A nanobody against a mycobacterial antitermination regulator, swap by swap

Our target is a transcription antitermination regulator from Mycobacterium, possibly just one domain of it. The site to keep in mind is a helical surface with greasy residues, L37, V41, M44 and L51, and charged neighbors, E38 and R45. Beside it runs a loop through H12, R13, S14 and R15.

The target sequence: MTQAHGYRPGEHRSRREIDLAIGVLMGVRRCSAQEALEVLVEAMRASGVGLGGVSRSLLSVISGDVEPTAACAAVAHWNAVLGLPSGRGC

The binder is a nanobody, which grips with three loops, CDR1, CDR2 and CDR3. I number residues straight along the chain, not by an antibody scheme.

The starting nanobody: QVQLVESGGGLVQAGGSLRLSCAASGSIDIILIMGWYRQAPGKQRELVATIDLSGRIDYADSVKGRFTISRDNAKNTVYLQMNSLKPEDTAVYYCRHLFLQDGPDIDYWGQGTQVTVSS

Every structure here is predicted, and the binding calls come from scores computed on those structures, not from measurements. The starting design has no confident pose, so at first we can't say what its residues touch. Each mutant is compared with the working design, the best so far.

We begin in CDR2 with L to H at position 53. With no confident pose, the old leucine has no contacts we can name. The L53H change is predicted to hurt binding, so the leucine stays. The histidine doesn't yield a trustworthy pose either, so the contacts can't tell us why.

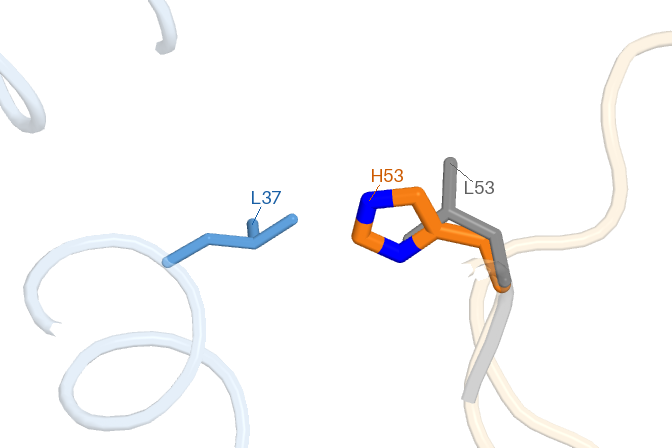
L to H at position 53, old side chain gray, new one orange and target L37 blue, with the old binder laid onto the new pose. Dashes in these pictures mark polar contacts in a single prediction; the discussion ignores those that don't recur across predictions.

Next, two swaps together in CDR3: G to T at position 103 and P to G at position 104. Again, the old pair has no contacts we can trust. Binding-wise, the double mutant is predicted to be improved, and both swaps enter the working design. Now T103 comes just within reach of target E11, H12 and R15, and G104 of E11 and R15. These are thin contacts that hardly explain the gain, and we can't divide the credit between the two.

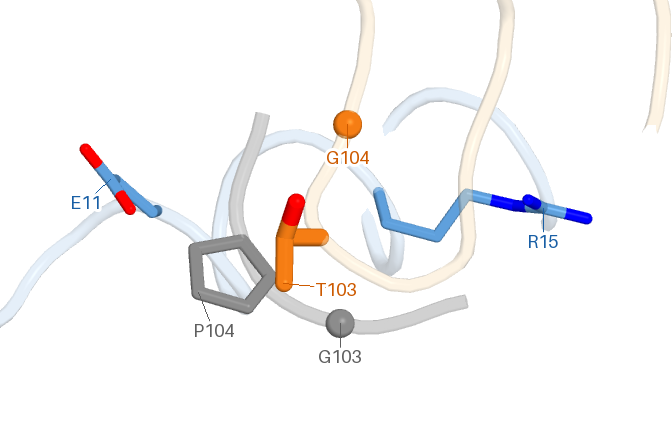
G to T at position 103 and P to G at position 104, with target residues E11 and R15.

Still in CDR3, we try D to Y at position 105. The aspartate lies against target L51, a greasy partner for a charged side chain. It is D105Y whose consequences for binding are predicted here: binding improves, and the tyrosine is carried forward. The pose shifts, and Y105 now covers target R13, S14, I18 and L51, with a backbone-to-backbone hydrogen bond to R13. The likely reason is that a broad aromatic ring suits this mixed patch better than a small charged group.

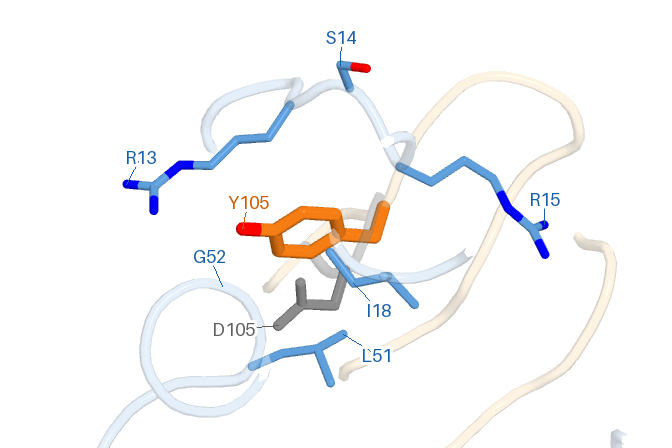
D to Y at position 105, with target residues R13, S14, R15, I18, L51 and G52, and the old binder laid onto the new pose.

Then two more CDR3 swaps at once: L to T at position 98 and L to R at position 100. In the working design, L98 nestles against target M44 and L51, while L100 sits on R15 and L37. The double mutant, scored against the target, shows a large predicted loss in affinity, and both leucines stay. No confident pose remains. Probably the greasy surface misses its greasy partners, though the pair doesn't tell us which loss matters more.

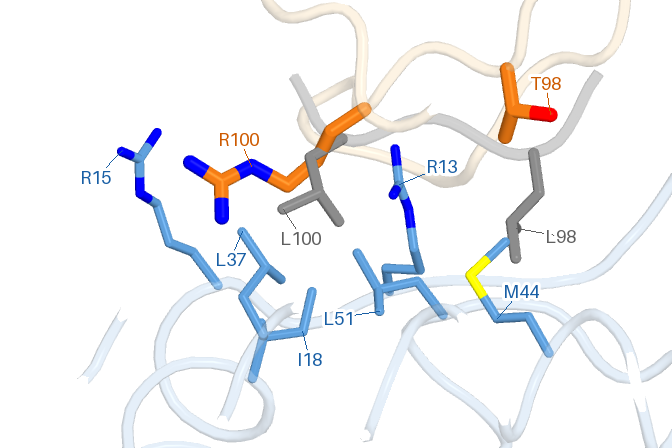
L to T at position 98 and L to R at position 100, with target residues R13, R15, I18, L37, M44 and L51.

Over to CDR2, and D to E at position 52. The aspartate touches target V41 but makes no salt bridge. For mutant D52E, target binding is predicted to be enhanced, so the glutamate joins the working design. E52 keeps V41 and adds R45, now with a salt bridge. The simplest reading is reach: glutamate carries the same negative charge on a longer side chain.

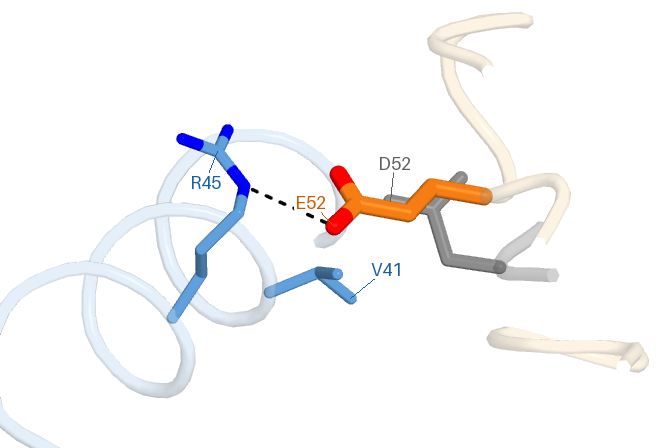
D to E at position 52, with target residues V41 and R45.

Close by in CDR2, we make the swap R to L at position 56. This arginine rests along target R45, even though the two carry like charges. The binder is altered by R56L, and its predicted grip on the target is thereby much loosened; R56 stays. Charge alone would have suggested relief, not loss. The mutant has no confident pose, so the cause remains open.

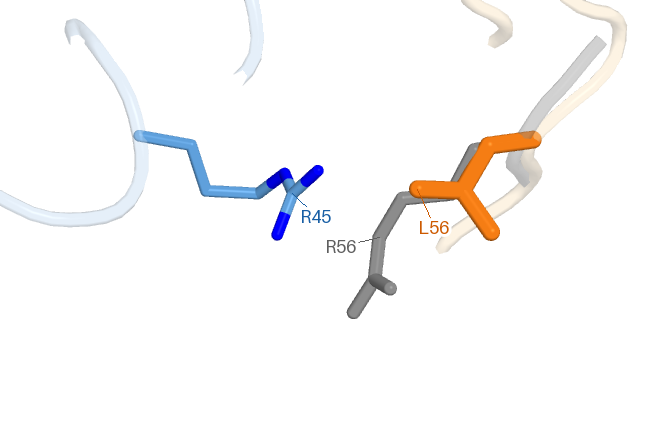
R to L at position 56, with target R45 and the mutant laid onto the earlier design's pose.

Back in CDR3, we test I to Y at position 106. The isoleucine has no steady contact with the target. The I106Y change is predicted to help binding, and the tyrosine is kept. Yet Y106 makes no steady target contact either, so the gain has no visible explanation at the interface.

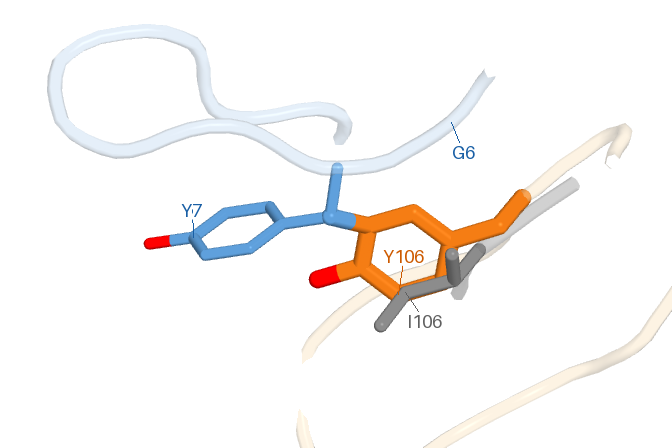
I to Y at position 106, with target residues G6 and Y7.

Now a pair across two loops: L to R at position 53 and Y to M at position 105. L53 sits among target Q34, L37 and E38, while Y105 covers R13, S14, R15, I18 and L51 and holds its backbone bond to R13. Binding-wise, the double mutant is predicted to be badly impaired, and the working design keeps both old residues. The confident pose is gone. Either swap could be responsible, since both disturb well-used positions.

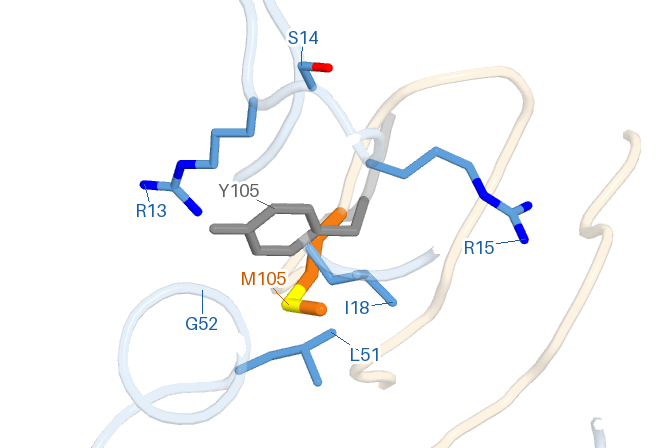
Y to M at position 105, from the mutant that also carries L to R at position 53, laid onto the earlier design's pose, with target residues R13, S14, R15, I18, L51 and G52.

We return to position 100, this time alone, with L to Y. The leucine lies on target R15 and L37. It is L100Y whose consequences for binding are predicted here: binding worsens greatly, and L100 stays. The tyrosine does find partners, with hydrogen bonds to target R15 and D19 and contact with I18. But the pose shifts, and the nanobody loses D29's salt bridge with R15, L32's contact with L51 and T103's backbone bond to R15. A larger, more polar side chain probably fits poorly where leucine sat.

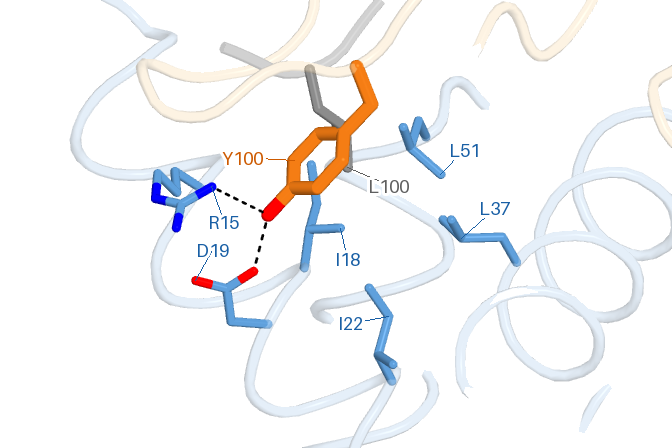
L to Y at position 100, with target residues R15, I18, D19, I22, L37 and L51.

Position 106 comes round again, now Y to Q. As before, the tyrosine has no steady target contact. Variant Y106Q, scored against the target, shows a predicted loss in affinity, so Y106 remains. The glutamine touches nothing steadily either. Elsewhere, Y105 gains a side-chain hydrogen bond to the backbone of target G52, but L32 leaves L51, Y105 leaves S14, and T103 loses its backbone bond to R15. Perhaps residue 106 matters through the loop around it, but that is a guess.

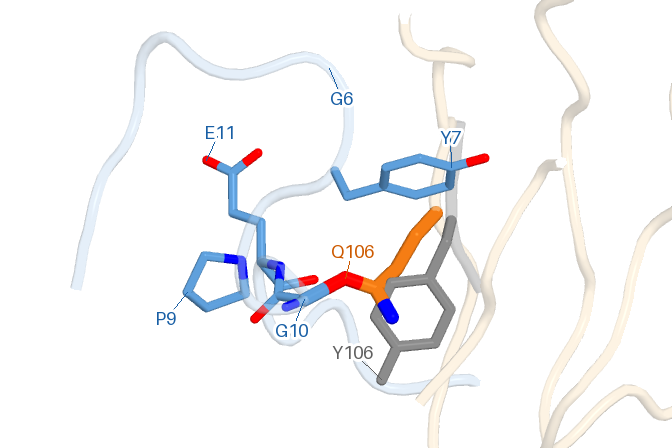
Y to Q at position 106, with target residues G6, Y7, P9, G10 and E11.

Two places along is Y to S at position 108. This tyrosine has no steady contact with the target in the working design. For mutant Y108S, target binding is predicted to be preserved, and we leave the tyrosine in place. The serine has no steady contact either. The pose shifts, but a side chain that isn't engaged probably has little to lose.

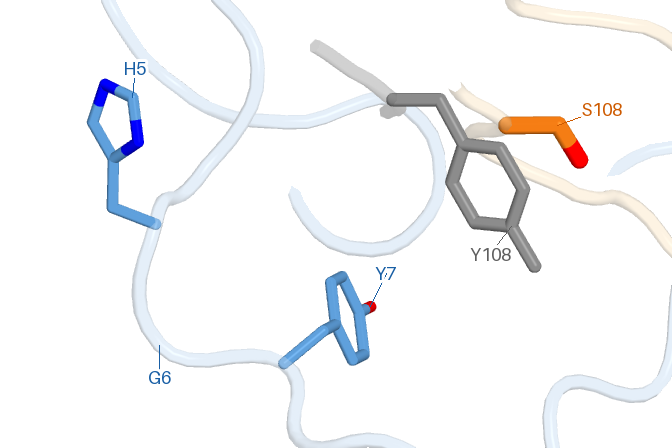
Y to S at position 108, with target residues H5, G6 and Y7.

CDR1 gets its turn with L to V at position 32. The leucine fills in against target L37, V41 and L51. The binder is altered by L32V, and its predicted grip on the target is thereby loosened; L32 stays. The valine only just reaches L37 and V41, while L100 loses L37 and Y105 loses L51. Valine is greasy too, but shorter, so the likely problem is size.

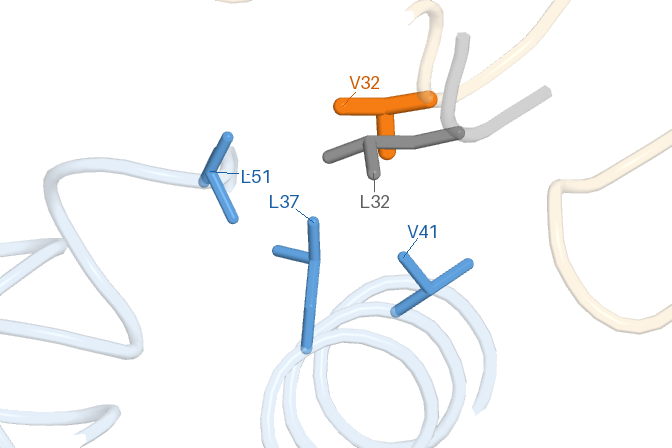
L to V at position 32, with target residues L37, V41 and L51.

Position 52 again, now E to Y. The glutamate touches target V41 and holds the salt bridge with R45. The E52Y change is predicted to hurt binding badly, and the glutamate stays. The tyrosine still touches both V41 and R45, and I33, D102 and Q111 pick up new target contacts. What it can't supply is the negative charge for R45, and that is the likeliest reason for the drop.

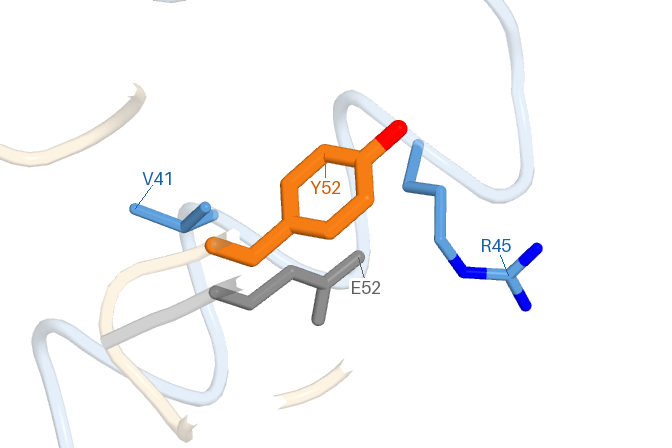
E to Y at position 52, with target residues V41 and R45.

In CDR3 we try D to S at position 107, where the aspartate has no steady target contact. Binding-wise, the D107S variant is predicted to be impaired, so D107 stays. The serine makes no steady contact either, but the pose shifts. Y105 gains target G52, while D29 loses its salt bridge with R15, I30 loses L37 and L32 loses L51. Those losses may account for the result; how residue 107 causes them isn't clear.

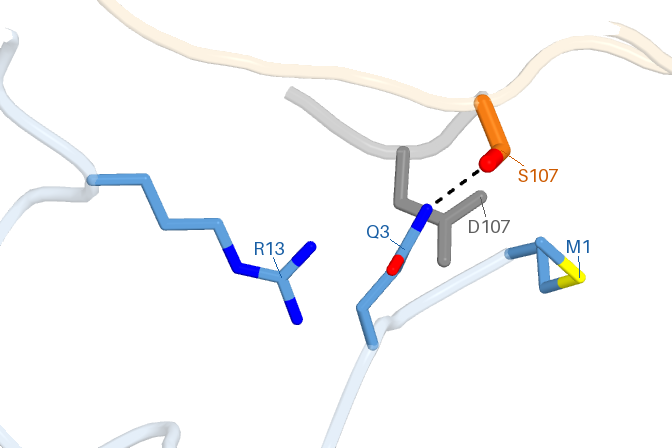
D to S at position 107, with target residues M1, Q3 and R13.

Next is D to N at position 102, where the aspartate only grazes target R15. It is D102N whose consequences for binding are predicted here: binding holds, and the working design keeps its aspartate. The asparagine grazes R15 in the same way. Removing the charge costs nothing noticeable, probably because the contact is so slight.

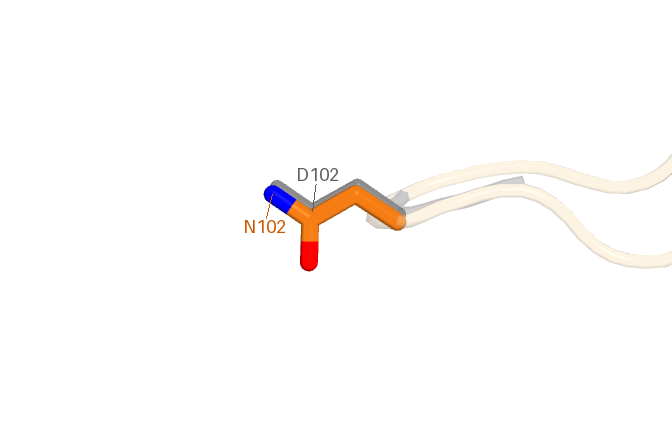
D to N at position 102, where no target residue is close enough to be drawn.

And then G to Y at position 104, where the glycine lies at the edge of target R13, S14 and R15. Variant G104Y, scored against the target, shows no predicted change in affinity, so the glycine remains. The tyrosine settles on H12, R13 and S14, and the backbone bond to R15 passes from Q101 to D102. More contact, then, without a better prediction; perhaps this loop edge adds little.

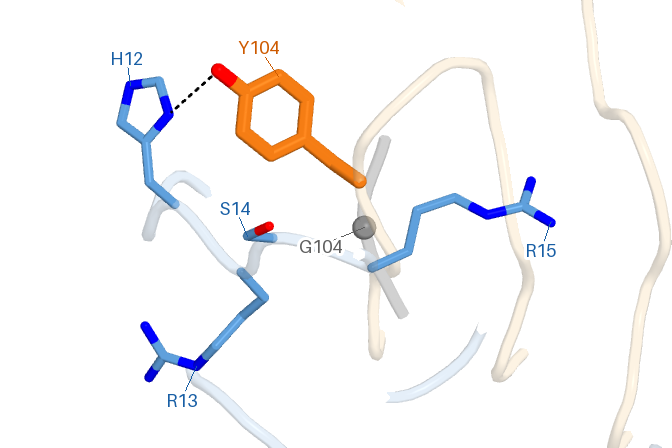
G to Y at position 104, with target residues H12, R13, S14 and R15.

That leaves the design carrying D52E, G103T, P104G, D105Y and I106Y as the best overall. It is predicted to bind far better than the start, with a confident computed interface, though whether it really binds is unknown.

The final nanobody: QVQLVESGGGLVQAGGSLRLSCAASGSIDIILIMGWYRQAPGKQRELVATIELSGRIDYADSVKGRFTISRDNAKNTVYLQMNSLKPEDTAVYYCRHLFLQDTGYYDYWGQGTQVTVSS

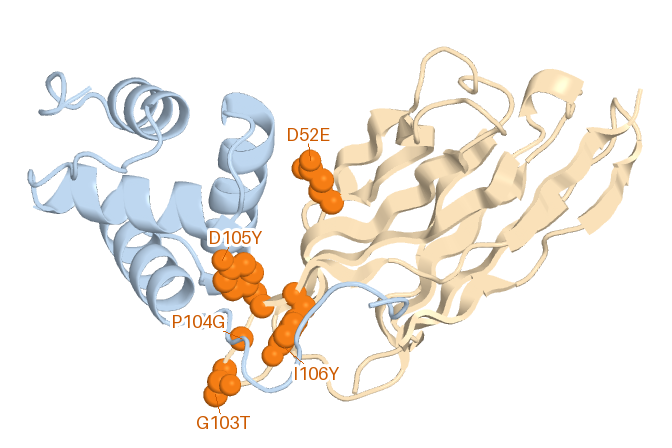
The whole final complex, target pale blue and nanobody pale orange, with the side chains that differ from the start as orange spheres.

So what does this target want? The predictions favor greasy side chains over its helical surface: leucine at 32, 53 and 100, and probably at 98, which was tested only alongside 100. Shortening L32 costs binding, and so does putting tyrosine at 100. At 52 they favor a negative charge long enough to reach target R45: aspartate falls short, and tyrosine loses the charge. R56 is worth keeping, despite its like-charged neighbor. At 105 they favor tyrosine over aspartate, against R13, S14, R15, I18 and L51; methionine there was tried only together with L53R, so its own effect is unknown.

Keep Y106 and D107 too, though their contacts don't say why. Positions 102, 104 and 108 look more forgiving, at least to the swaps tried from the later working design. Above all, avoid polar replacements for the buried leucines, and don't count new contacts as progress if they cost the ones already holding R15, L37 and L51.